# Charge and Packing in a Minibinder for a DUF177 Protein

The target, a DUF177 domain-containing protein from Bacteroidota, posed a problem of mixed chemistry. Its site combined acidic, basic and nonpolar side chains, so a partner had to cover oily surfaces without stranding charges away from water.

Target sequence: MPPKFWEVIKVDYLKDFIIPFRGLKAGVHQFDYVIDNRFFDSIEYAELSKGDIKVSIELTQQERMLIFDFNIEGYVEVSCDRCLGKFNQEIAGSAKLIVKFGEDWVEESDEVIVIPEAEHQFDVSKYLYEYIVLLLPMRRIHPDDENGATTCDEDIVKRLGHHPVNSGTDPRWDVLLKLKK

Starting two-helix minibinder: QEREAEELLRQAKRLIRRYKKRLAEFAPDEAEFDRELQNFIRRNARRFLLLALRLRRRRRRRRRRRRRRRRRRQ

Predicted complex (target, then binder):
């Protein structure tokens, strides 16, 4: 019997990441978050799915701009680039975002954006996801143990190493390459 | 809906741009740069491909609106 009452109340987890800055006094405000699978499940088509990340955001609200200072520390489950097994990759770092007001959405630089003056709230979740991805190492490989030996499954590494690497051209890759430049 | 698709595309382009800058700082040569950039795009390919599909659907909806407006005038 399908349970009709167990309609999961799908809480919009990302609502907590929307900061209603118009109701804040000028000055410095603190927002703290813990990011885990619920965050990643809420990001449409996220490539990450599990983690435990502490985020501290300091918002400096001025009359004509917002200054967000992000501090991020924790781990994210990723696939190892050597053995394809999963492991928890530690990440730590900081980022800054300056939000100015104008007529339209404009990116002046990587750290400075302009949003319409009519906006009264700002969603930091999309930028948090970006920052987390950028904090990951470019090569994600199981850390060595205390003796300097690999913690990858050596049998799997051997099997992958003798397989000719056909990078497997996705027919849809041409569309994605336009994003490259 | 048009704003949603544009925002998702902007976020994808922003992420690729920022990742390229990081690769340019750390990659030892052009071959490694290209390899790592392609790996990054591949890891995120599902999101980027779905964005392209959403943009295609939006263009089809705009064509249907234009056809409906022309029919109402008659």
């Amino acid at each position: 019997m399908p349970p009709k009452f167990w309609e999961v109340i799908k809480v919009d987890y990302l609502k907590d990441f929307i900061i209603p800055f118009r109701g804040l006094k000028a000055g410095v405000h603190q927002f703290d978050y813990v990011i885990d699978n619920r965050f990643f499940d809420s990001i449409e088509y996220a490539e990450l799915s599990k983690g435990d990340i502490k985020v501290s955001i300091e918002l400096t609200q001025q009359e004509r701009m917002l200054i967000f200072d992000f501090n991020i520390e924790g781990y994210v489950e990723v696939s190892c680039d050597r053995c394809l097994g999963k492991f928890n990759q530690e990440i730590a770092g900081s980022a800054k975002l300056i939000v100015k007001f104008g007529e339209d959405w404009v990116e002046e630089s990587d750290e400075v954006i302009v949003i319409p003056e009519a906006e009264h709230q700002f969603d930091v979740s999309k930028y948090l996801y970006e920052y987390i991805v950028l904090l990951l190492p470019m090569r994600r490989i199981h850390p060595d143990d205390e003796n300097g030996a690999t913690t990858c499954d050596e049998d799997i590494v051997k099997r992958l190493g003798h397989h000719p690497v056909n990078s497997g051209t996705d027919p849809r890759w041409d569309v994605l390459l336009k994003l490259k430049k | 809906q048009e704003r949603e698709a544009e925002e998702l595309l902007r976020q994808a382009k922003r992420l690729i741009r920022r990742y390229k800058k990081r690769l340019a700082e750390f990659a030892p040569d052009e071959a490694e740069f290209d390899r790592e950039l392609q790996n990054f795009i591949r890891r995120n390919a599902r999101r980027f491909l779905l964005l392209a599909l959403r943009l295609r659907r939006r263009r089809r909806r705009r064509r249907r609106r234009r056809r409906r407006r022309r029919r109402r005038r008659q």

All structures and binding effects described here came from computation rather than measurement. Each variant was built on the best design so far, called the baseline, and compared with it.

## Q11W and L50A

These replacements moved predicted binding downward. In the binder's first helix, W11 kept glutamine's contact with target K126 and added Y127. In the second, A50 still touched target Y45. The smaller alanine may have packed less well, but neither replacement was tested alone. Both were dropped.

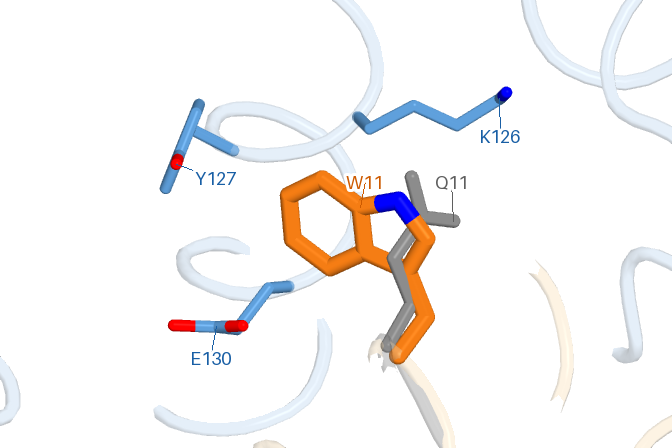
Q11W, with the old side chain gray, the new one orange, and target K126, Y127 and E130 blue. These views use one predicted model apiece and draw its polar contacts as dashes; the text follows the consensus of the predictions, so the two can differ.

## R14N, I41V and L49H

The computed consequence for complex formation was a loss. Binder R14 had formed salt bridges with target E107 and E130, whereas neutral N14 only hydrogen-bonded to E107. V41 kept target W173 but lost L176 and K180, and H49 left target R172 and L176, merely grazing W173. Charge pairing and packing probably both suffered, and the baseline stood.

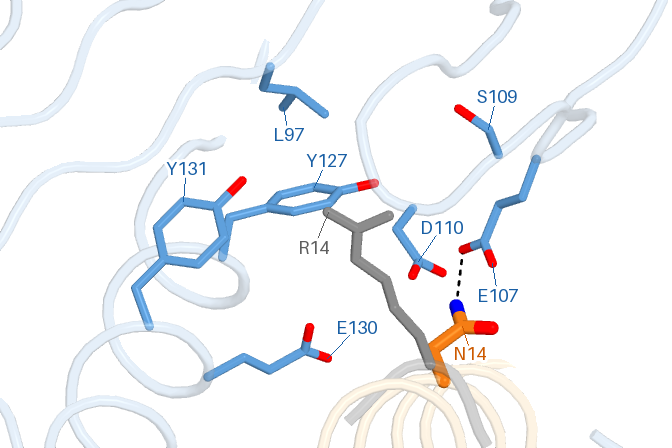
R14N among target E107, D110, Y127 and E130.

## L15A and R17K

Modeling suggested that this pair greatly loosened binding, and it was discarded. Binder L15 had rested against target E130, V133 and L134, while R17 paired with target E107 and D110. The variant could not be placed reliably, so lost nonpolar bulk at position 15 was only a plausible explanation.

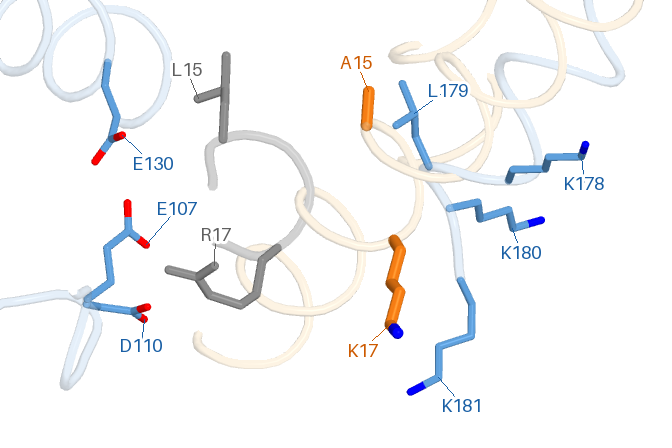
L15A and R17K overlaid on the earlier pose, near target E107, D110 and E130.

## R14I and A45G

The direction of predicted binding was steeply downward, leaving the baseline unchanged. No dependable pose emerged, but isoleucine could not have reproduced binder R14's salt bridges. Binder A45 had only brushed target L176, although glycine there may have destabilized the second helix.

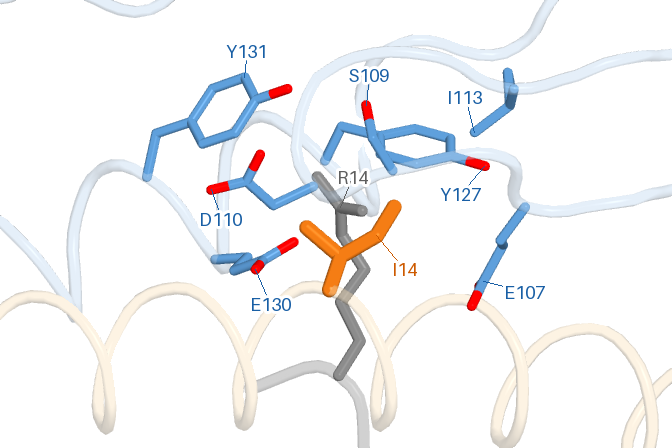
R14I beside target E107, D110 and E130.

## E30P and D34A

The predicted effect on complex formation was a gain, and both replacements entered the baseline. Binder position 30 made no lasting target contact before or after, and A34 gave up a salt bridge to target K180. Elsewhere, binder F26 met target M138, L37 met target L177, and K20 moved its hydrogen bond from the target backbone at K180 to L179. Proline near the start of the second helix may have favored this adjustment, but the local contacts did not explain the gain.

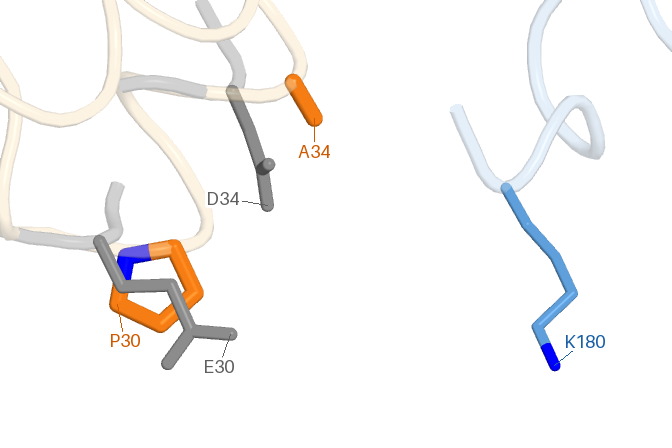
D34A and E30P, shown with target K180.

## R14H and R43D

According to the model, these replacements weakened binding severely, and neither was kept. Histidine, shorter and mostly neutral, was probably a poor partner for the acids around binder R14. Binder R43 had paired with target D81 despite lying near target R140, and aspartate reversed its charge. The new contacts could not be assigned with confidence.

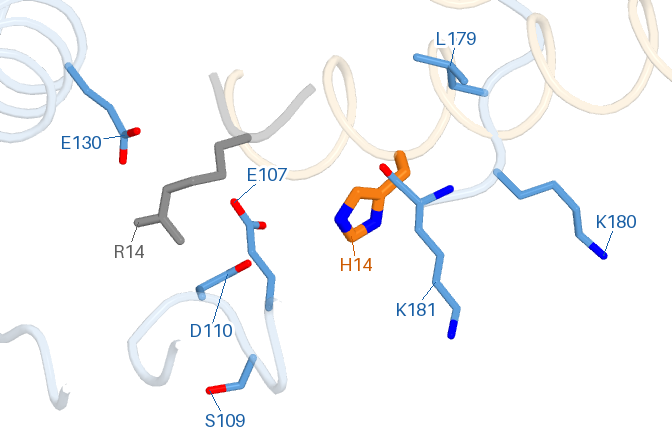
R14H overlaid on the earlier pose, near target E107, D110 and E130.

## E4R and F26E

Predicted binding moved upward, and this variant became the baseline. Binder E4 had lacked a steady partner, while R4 formed a salt bridge with target E44. E26 lay against target M138 as phenylalanine had, and binder K20 gained a hydrogen bond to the backbone of target L176. The new charge pair may have helped, though its contribution was not isolated.

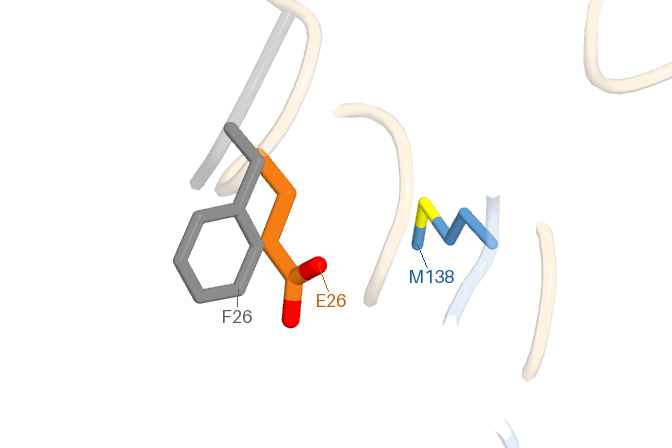
F26E beside target M138.

## E36Y and Q38M

Complex formation suffered a large computed loss, and the pair was dropped. Binder Y36 kept glutamate's contact with target R139 and added M138, while M38 lost glutamine's faint contacts. Binder K20 also lost its hydrogen bonds to the target backbone at L176 and L179, and F40 left target V133. These indirect changes may have outweighed the added packing.

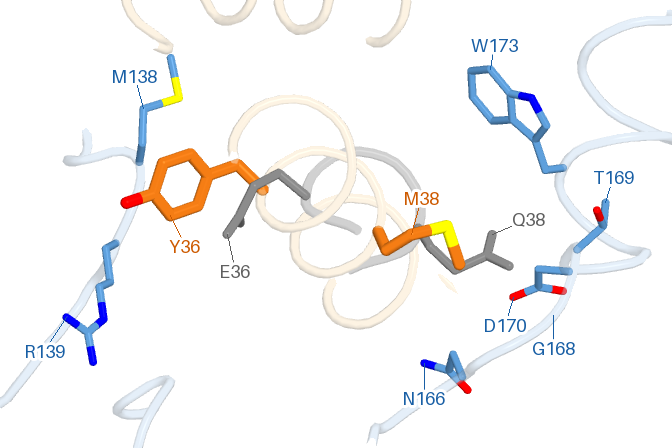
E36Y and Q38M with target M138, R139, G168 and T169.

## L51Q and L55F

The modeled complex pointed to much looser binding than the baseline, which was retained. Binder L51 had covered target L176, and L55 had covered target V175 and L179. Both new residues lay instead by target Y45, with F55 scarcely reaching it. The leucines apparently suited that aliphatic patch better than a polar amide and a rigid ring together did.

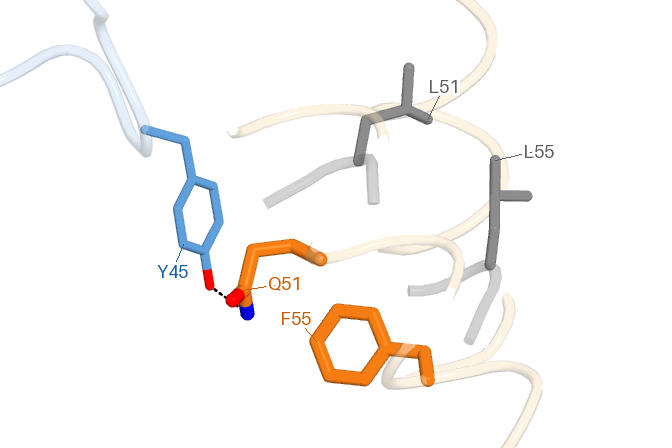
L55F and L51Q near target Y45, with the old binder overlaid on the new pose.

## R22K, R47K and R62G

The direction of computed binding was upward, and all three were carried forward. Binder K22 preserved hydrogen bonds to the target backbone at L134 and L136, while its packing shifted from M138 to L134. K47 likewise kept its bond to the backbone of target E44, shifting from Y129 to Y45. Binder position 62 had no steady contact in either form. The lysines may have fitted better while conserving charge, but credit could not be divided.

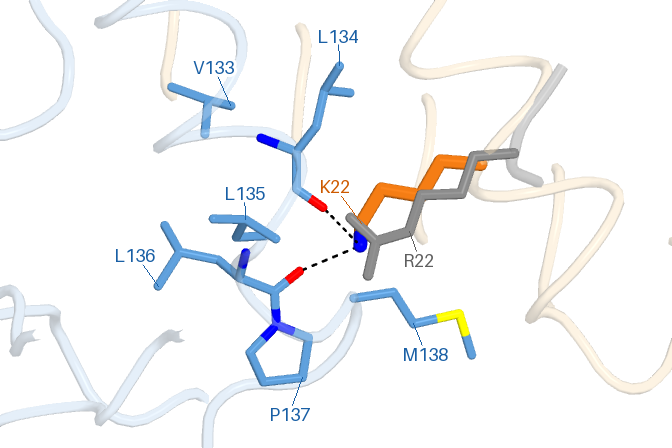
R22K beside target L134, L136 and M138.

## R18L and A27T

The predicted consequence was a loss in complex formation, so the baseline stayed. Binder L18 still touched target D110 and L134 but could not keep arginine's salt bridges to D110 and E130. In the binder's loop, T27 only skimmed target M138, as alanine had. The pose also shifted, complicating any attribution.

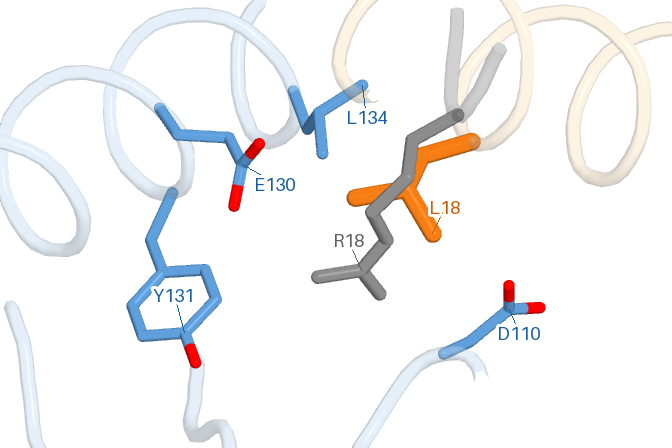
R18L with target D110, E130 and L134.

## R18L and K47R

The modeled complex suggested essentially unchanged binding, and the baseline was kept. Binder L18 again forfeited its predecessor's salt bridges, while R47 held the backbone of target E44 but lost Y45. New packing of binder I16 and Q38 against target L176 and L177, respectively, may have compensated.

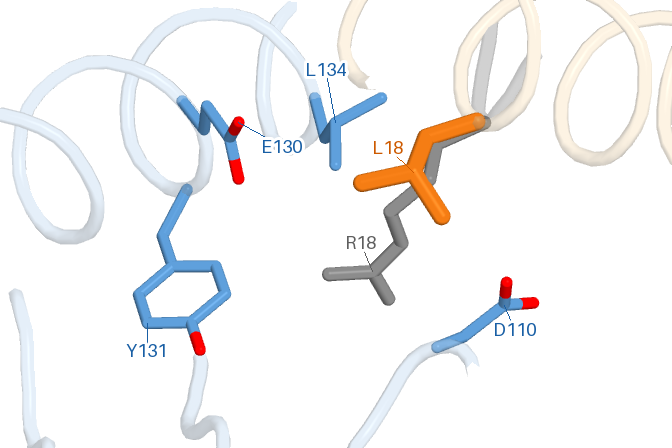
R18L near target D110, Y131 and L134.

## L8M and R18M

These replacements sent predicted binding downward and were discarded. Binder M8 touched target E44 just as leucine had. M18 preserved packing against target D110 and L134 without arginine's salt bridges, making the missing charge the likelier cost.

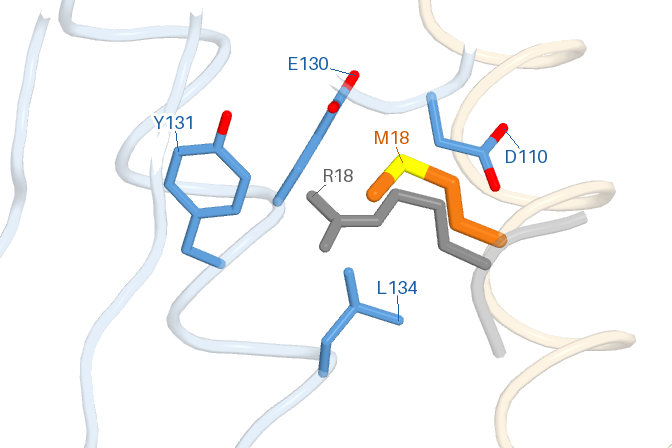
R18M with target D110, E130 and L134.

## R17K, F40E and R46Y

The computed result for complex formation was a heavy loss, and none was retained. Binder K17 maintained the salt bridges to target E107 and D110, and Y46 stayed against target Y45. E40 exchanged phenylalanine's contact with target V133 for a salt bridge to R140, and the pose moved. A new charge pair apparently did not repay the disturbed packing.

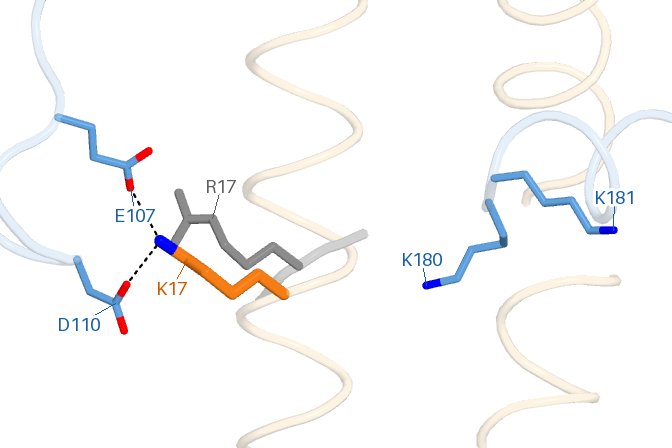
R17K with target E107, D110 and K181.

## R18L and R67Y

Modeling indicated looser binding, and the baseline held. Binder L18 once more touched target D110 and L134 without pairing charges. Neither arginine nor tyrosine at binder position 67 engaged the target steadily, which pointed tentatively to position 18.

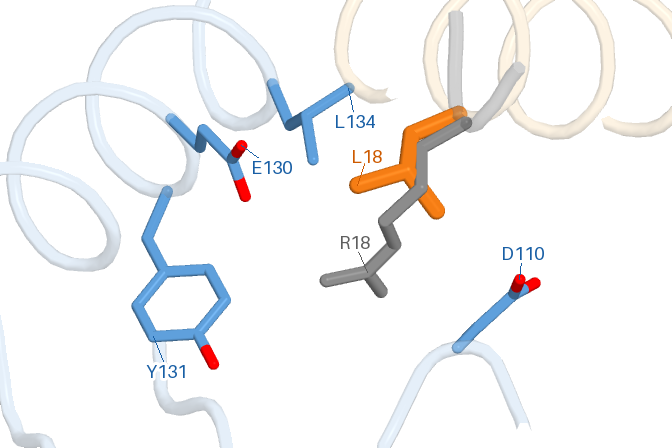
R18L among target D110, E130, Y131 and L134.

## R46W and R59W

Predicted binding went down, and both were dropped. Binder R46 had leaned on target Y45, and R59 had sat near the like charge of target K178. Neither tryptophan found a lasting partner. The pose shifted and binder K20 lost its bond to the backbone of target L176, so any relief of repulsion seemed insufficient.

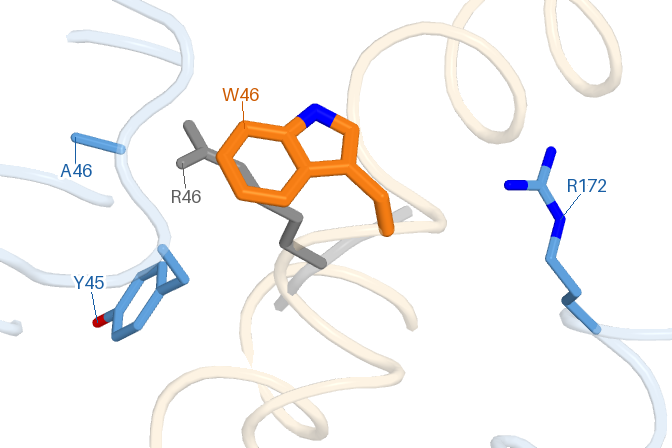
R46W with target Y45, A46 and R172.

## The resulting design

The best design carried E4R, R22K, F26E, E30P, D34A, R47K and R62G. It was predicted to bind far better than the starting design, through a confidently modeled interface.

Final sequence: QERRAEELLRQAKRLIRRYKKKLAEEAPDPAEFARELQNFIRRNARKFLLLALRLRRRRRRGRRRRRRRRRRRQ

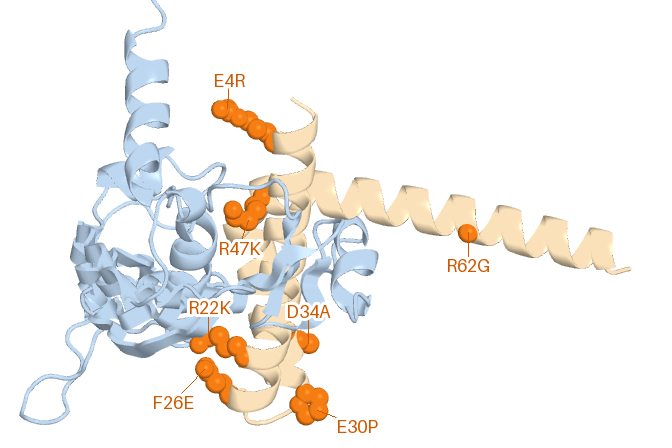
The final complex, with the target pale blue, the binder pale orange and the replaced side chains as orange spheres.

The predictions favored positive side chains at binder positions 14, 17, 18 and 21, facing the acidic cluster of target E107, D110 and E130. Every variant lacking R14 fared worse, as did most lacking R18, although always alongside other replacements. Binder lysines 20, 22 and 47 supplied hydrogen bonds to the target backbone.

The favored designs also kept nonpolar bulk: binder L15 and F40 against target V133, and binder I41, F48, L49, L51 and L55 against the patch of target W173, V175, L176 and L179. The predictions argued against neutralizing the basic face, against shrinking the packing residues or making them polar, and against adding aromatic rings, since every variant that introduced tryptophan, tyrosine or phenylalanine fell below its baseline.